A binder to this site on quinol monooxygenase from Larsenimonas has to fit a surface built from helix, strand and loop, where nonpolar side chains lie close to charged and polar ones. Covering the former releases water favorably, while covering the latter carries a cost unless they find new hydrogen-bond partners. The binder here is a nanobody of 113 residues. All structures and binding effects below come from computation, and none has been measured.

Target sequence: MSITVIATIEAEEAHEKTVEKALRDVVSPSRDDAGCEMYVLSRDEDNSSLFVMLERWKDRSALKAHEQTPHYKTLMSTLKGKLVSVDIQVLDVLI

Starting nanobody: QVQLVESGGGLVQPGRSLRLSCAASGYISLIYPMAWYRQAPGKQRELVASILLVVYTKYADSVKGRFTISRDNGKNTVYLQMNSLKPEDTAVYYCNVGKDKYWGQGTQVTVSS

Residues are numbered sequentially along each chain, with no antibody numbering scheme. Every substitution is in the binder, and each mutant is built on and compared with the reference, the best design up to that point. The first reference is the starting nanobody, whose placement on the target is uncertain.

## Mutant 1: L30P

L30 lies in the binder's first binding loop, CDR1, and has no contacts that can be assigned reliably. Here's what L30P does to this binder: it lowers predicted affinity, though the comparison is between uncertain models.

Proline restricts the backbone and removes its amide hydrogen, but with the mutant's placement also unresolved, no contact explains the result. L30 stays.

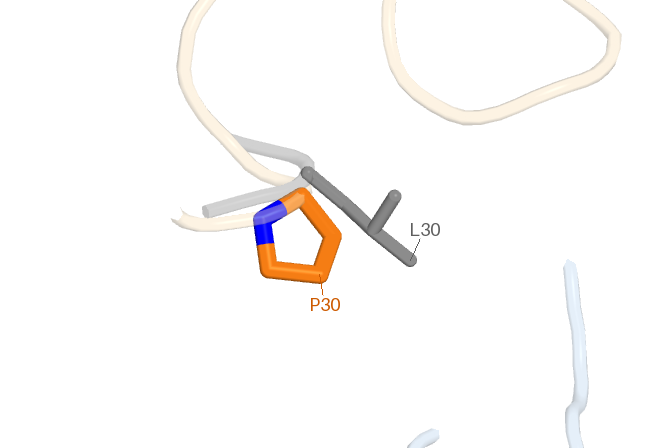
L30P, with the old binder laid onto the new pose and no target residue near enough to draw; close-ups show the old side chain in gray, the new one in orange and target residues in blue. The close-ups each come from a single predicted structure, whose polar contacts are dashed; some don't hold up in repeat predictions, and the text doesn't count them.

## Mutant 2: Y27K + I31L

This pair swaps an aromatic ring for a flexible cation and isoleucine for its isomer, both in CDR1. Neither original residue has a known partner yet. Under Y27K + I31L, computed affinity for the target goes down.

The binder still has no trustworthy position, so the result is tentative and cannot be assigned to either substitution. Both are dropped.

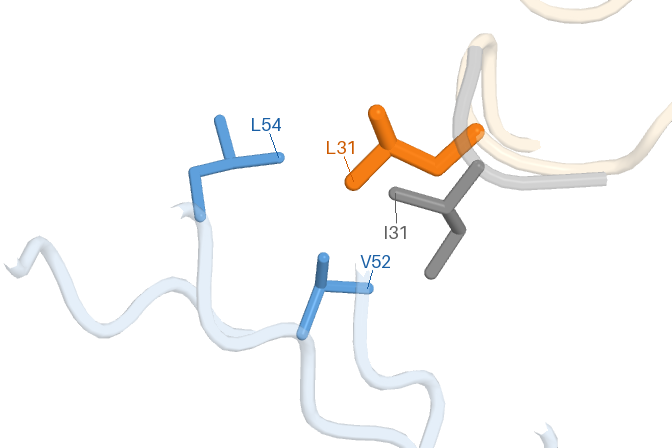
I31L near target V52 and L54, with the old binder laid onto the new pose.

## Mutant 3: V55I

V55 is in CDR2, and its contacts are likewise undefined. Isoleucine keeps the branch at the beta carbon and adds one carbon. Put simply, V55I is predicted to make this binder stick to the target more tightly.

The model now has a credible pose, with I55 resting against target M76, L79 and K80. Methionine, leucine and the hydrocarbon stem of lysine can form a nonpolar patch, and the extra reach probably helps engage it. This mutant becomes the reference.

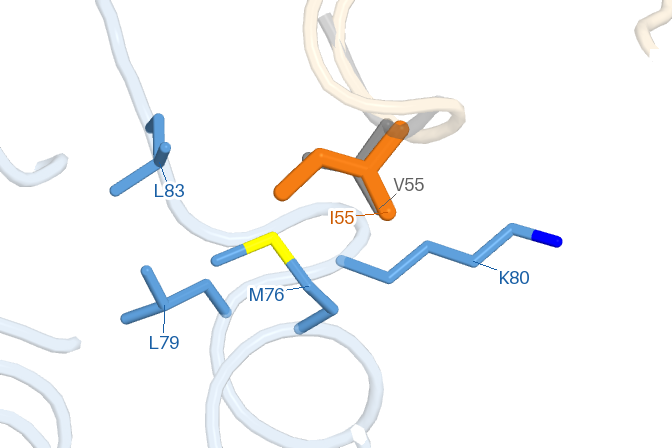
V55I beside target M76, L79, K80 and L83.

## Mutant 4: V54A

The neighboring CDR2 residue, V54, makes no lasting contact with the target. After V54A, the predicted affinity is higher.

A54 makes none either, so contacts do not account for the gain. A smaller, unbranched residue may let the loop settle more easily, but that is conjecture. A54 is carried forward.

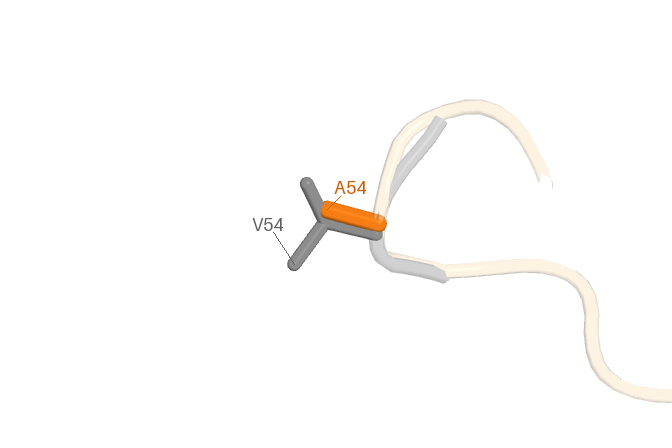
V54A, with no target residue close enough to draw.

## Mutant 5: Y32M

Binder Y32, in CDR1, hydrogen-bonds to target R60 and lies against V90. Methionine offers a flexible, largely nonpolar chain in place of the phenol. In the model, Y32M appears detrimental to binding.

M32 holds on to neither partner. Tyrosine likely suits this spot because it combines a rigid ring for nonpolar contact with a hydroxyl for polar contact. The reference keeps Y32.

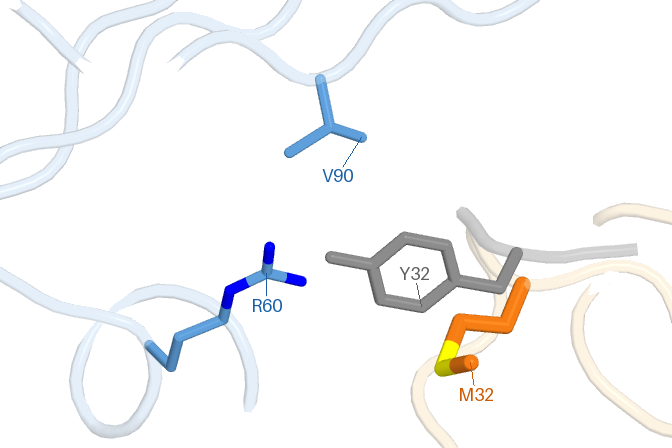
Y32M with target R60 and V90.

## Mutant 6: I31V

Binder I31 sits among target V5, L63, I88 and V90, a hydrophobic cluster where helix meets strands. Here's what I31V does to this binder: it raises predicted affinity.

V31 no longer reaches V5 but keeps L63, I88 and V90, and the backbone of binder Y27 gains a hydrogen bond to target K64. Removing one carbon may let CDR1 seat better against the helix, which would outweigh the lost contact. V31 joins the reference.

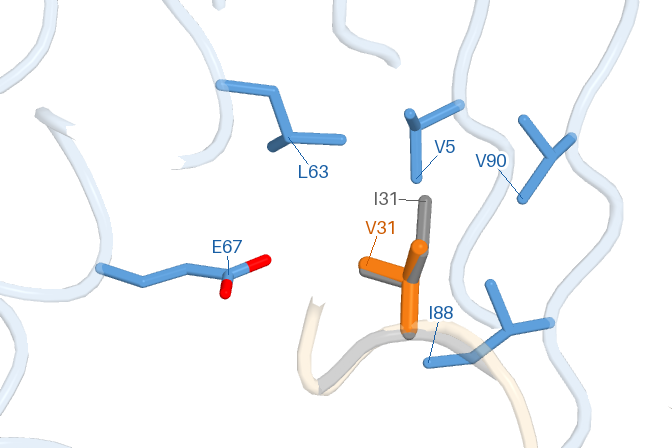
I31V among target V5, L63, E67, I88 and V90.

## Mutant 7: I55Y

Binder I55 touches target M76, L79 and K80, and tyrosine puts a large, flat ring in its place. Under I55Y, modelled affinity for the target goes down sharply.

Y55 retains L79 and K80 but loses M76. The effect extends to CDR1, where Y27 loses its hydrogen bonds to target K64 and Q68, and V31 parts from target L63. This suggests that the ring fits poorly and shifts the whole binder. I55 is retained.

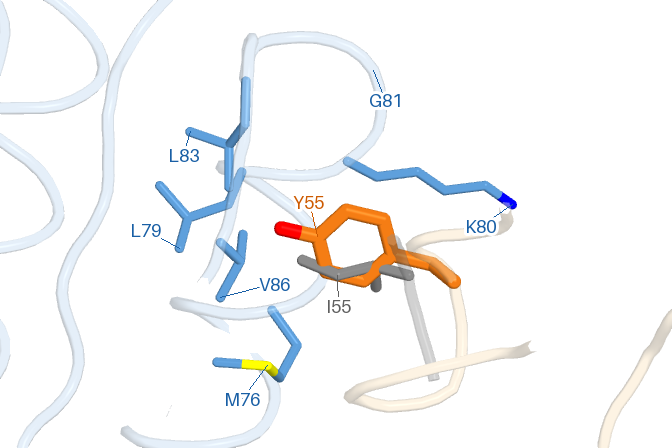
I55Y with target M76, L79, K80, G81, L83 and V86.

## Mutant 8: V31A

Binder V31 contacts target L63, I88 and V90, and alanine shortens it to a single methyl group. Put simply, V31A is expected to make this binder stick to the target less tightly.

A31 touches only I88, and the bond from the binder's Y27 backbone to target K64 disappears. Alanine seems too small to fill the cluster and hold the loop in place, so the benefit of trimming stops at valine. V31 stays.

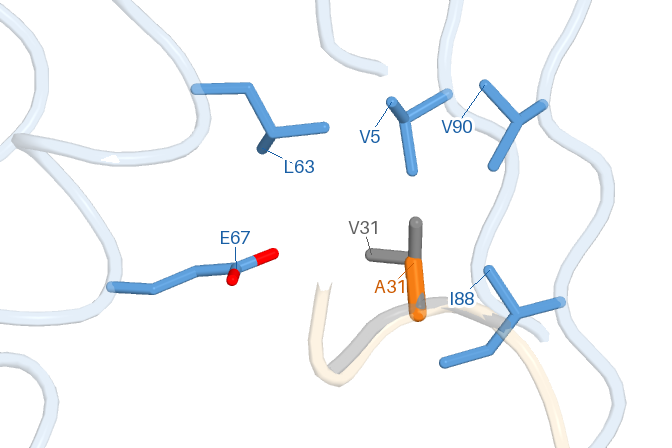
V31A among target V5, L63, E67, I88 and V90.

## Mutant 9: M34I + G98D

Neither M34 in CDR1 nor G98 in CDR3 is in sustained contact with the target. After M34I + G98D, the computed affinity is higher.

I34 and D98 also stay clear of the target, leaving the gain unexplained by contacts. Both are less flexible than the residues they replace and might steady the nanobody, but their contributions cannot be separated. Both enter the reference.

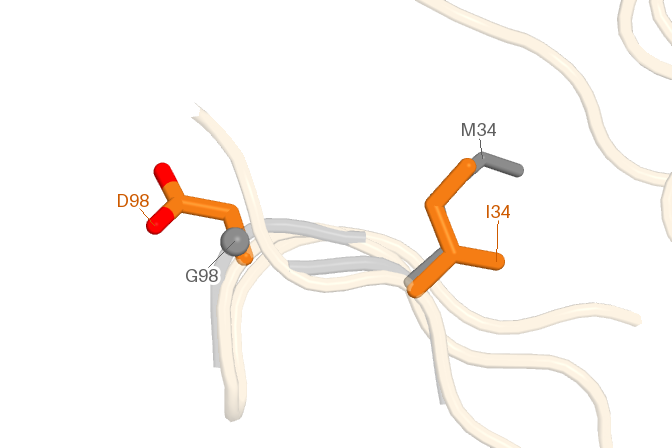
M34I + G98D, with no target residue close enough to draw.

## Mutant 10: S29Y + V31S

In CDR1, S29 hydrogen-bonds to target E67, while V31 occupies the cluster of target L63, I88 and V90. S29Y + V31S appears detrimental to predicted binding.

Y29 hydrogen-bonds to the backbone of target R60 and lies along R60, L63, K64 and E67. S31 bonds to E67 through both backbone and side chain, but keeps only I88 from the cluster. Binder Y27 also loses its bond to target Q68. The new contacts may fail to repay the loss of hydrophobic filling, although neither substitution is tested alone. The reference is unchanged.

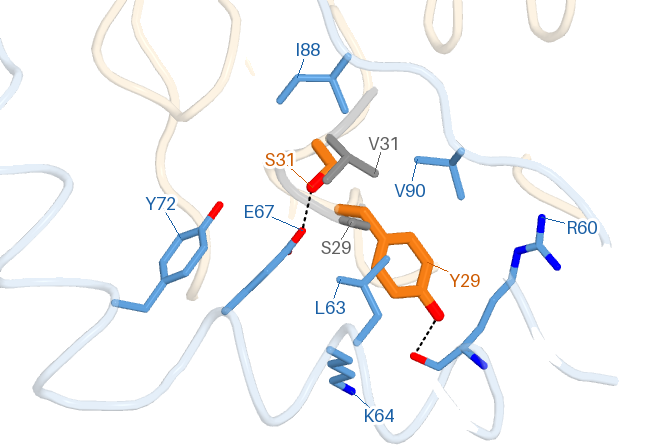
S29Y + V31S with target R60, L63, K64, E67, Y72, I88 and V90.

## Mutant 11: I55L

Binder I55 meets target M76, L79 and K80. Leucine has the same atoms, with the branch one carbon farther out. Here's what I55L does to this binder: it lowers modelled affinity.

L55 keeps M76 and K80 but misses L79. Since size and hydrophobicity hardly change, the patch probably discriminates by shape. I55 remains.

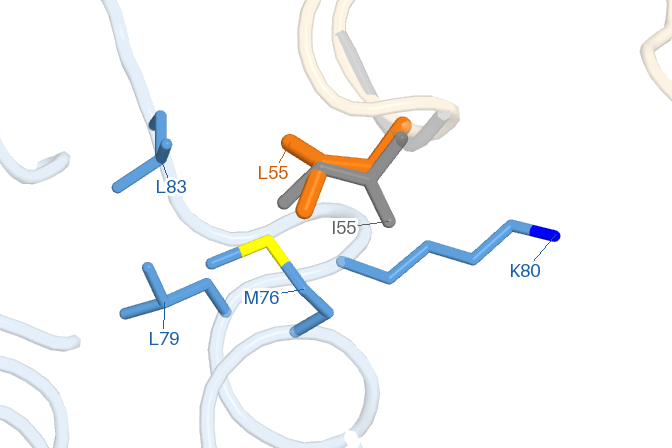
I55L beside target M76, L79, K80 and L83.

## Mutant 12: Y27W

Binder Y27 leans on target K64, bonds to it through its backbone, and also hydrogen-bonds to E67 and Q68. Under Y27W, predicted affinity for the target goes down.

W27 preserves the interactions with K64 and E67, but now touches Q68 without a hydrogen bond. A tyrosine hydroxyl can both donate and accept, whereas the indole NH only donates, which may suit this polar stretch of helix less well. Y27 is kept.

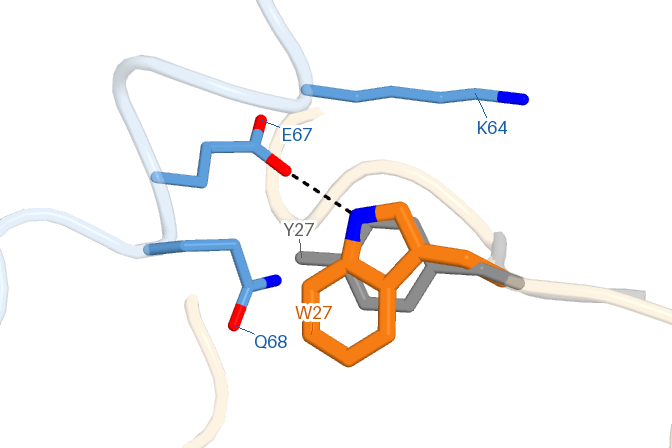
Y27W with target K64, E67 and Q68.

## Mutant 13: I55A

This substitution cuts binder I55, with its contacts to target M76, L79 and K80, back to a methyl group. Put simply, I55A is predicted to make this binder stick to the target far less tightly.

A55 has no persistent contact with the target. Together with the valine, leucine and tyrosine results, this suggests that the patch needs both the reach and the shape of isoleucine. The reference keeps I55.

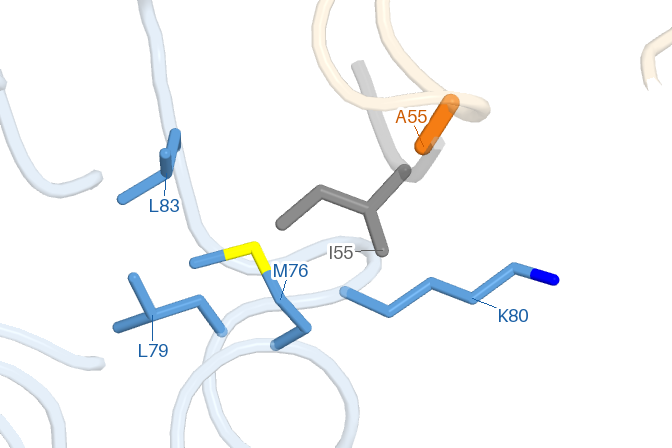
I55A with target M76, L79, K80 and L83.

## Mutant 14: V31L

Binder V31 nestles against target L63, I88 and V90, and leucine extends it by one carbon. After V31L, the expected affinity is lower.

L31 keeps those partners and adds target V5, just as isoleucine does. Both larger residues fare worse than valine despite touching more of the target, possibly because reaching V5 comes with crowding or an awkward loop position. V31 stays.

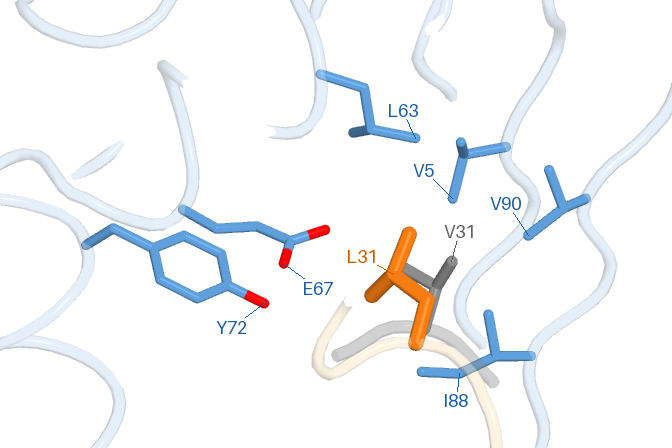
V31L among target V5, L63, E67, Y72, I88 and V90.

## Mutant 15: S29G + L30A

Binder S29 hydrogen-bonds to target E67. L30 bonds to E67 through its backbone and rests against E67 and Y72. By computation, S29G + L30A appears detrimental to binding.

G29 only grazes E67, and A30 keeps the backbone bond while losing the packing against E67 and Y72. The missing hydroxyl, the reduced nonpolar surface or a looser loop could each contribute, and the pair does not distinguish them. Neither substitution is kept.

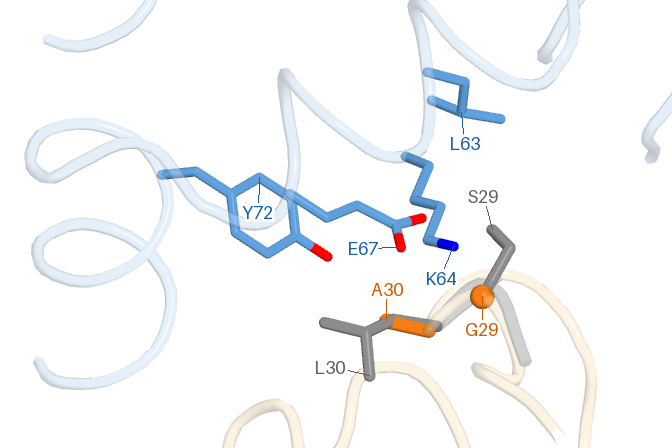
S29G + L30A with target L63, K64, E67 and Y72.

## Mutant 16: L53N

L53, in CDR2, bridges target M76 on the helix and V86 and I88 on the strand. Asparagine is similar in outline but ends in a polar amide. Here's what L53N does to this binder: it greatly lowers predicted affinity.

N53 still touches M76 and forms a hydrogen bond to target Y72, but loses V86 and I88. That bond probably cannot pay for removing water from an amide and giving up the hydrophobic bridge. L53 is retained.

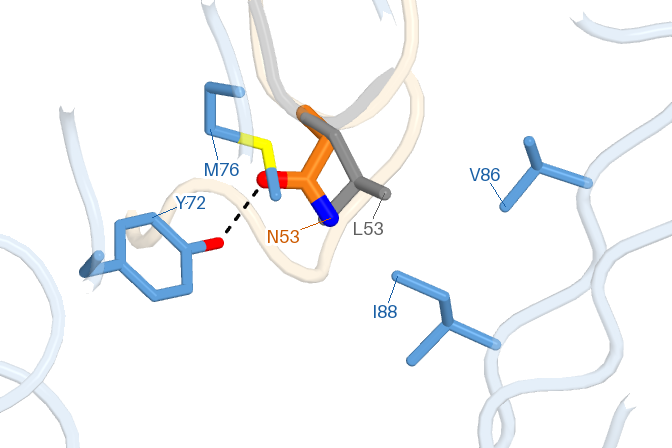
L53N with target Y72, M76, V86 and I88.

## The final reference

The best design is mutant 9, which carries I31V + M34I + V54A + V55I + G98D. Its predicted binding is far better than that of the start, and its interface is modelled with confidence.

Final nanobody: QVQLVESGGGLVQPGRSLRLSCAASGYISLVYPIAWYRQAPGKQRELVASILLAIYTKYADSVKGRFTISRDNGKNTVYLQMNSLKPEDTAVYYCNVDKDKYWGQGTQVTVSS

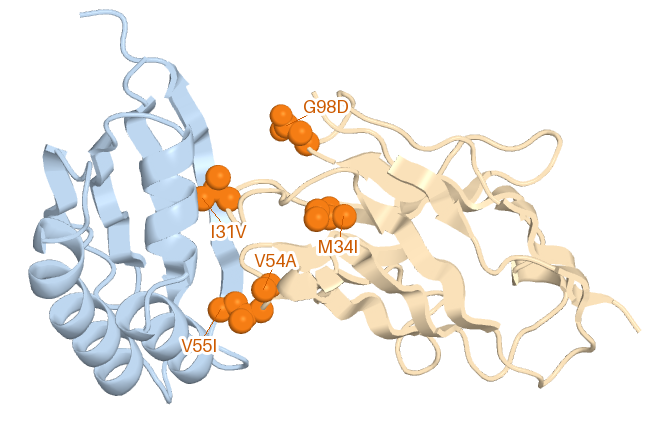
The whole final complex, with the target in pale blue, the binder in pale orange and side chains that differ from the start as orange spheres.

## What this target wants

The predictions favor an interface carried by CDR1 and CDR2, with closely fitted aliphatic side chains on the hydrophobic surface. Binder position 55 does best with isoleucine against target M76, L79 and K80, position 53 with leucine across M76, V86 and I88, and position 31 with valine among L63, I88 and V90. Binder L52 covers target V86 and I88, while Y56 lies along V84, S85 and V86 and hydrogen-bonds to the V84 backbone, though neither is varied here.

On the polar side, the models favor binder Y27 for target K64, E67 and Q68, and binder Y32 for R60 and V90. Binder S29 and L30 together hold E67, with L30 also covering target Y72. Away from the contacts, A54 and the pair I34 + D98 are favored for reasons that remain unclear.

The changes predicted to cost most are an aromatic ring or an alanine at 55 and a polar amide at 53. The models also disfavor going larger or smaller than valine at 31, and replacing tyrosine with tryptophan at 27 or methionine at 32. At this site they reward the right size and shape over simply adding contacts.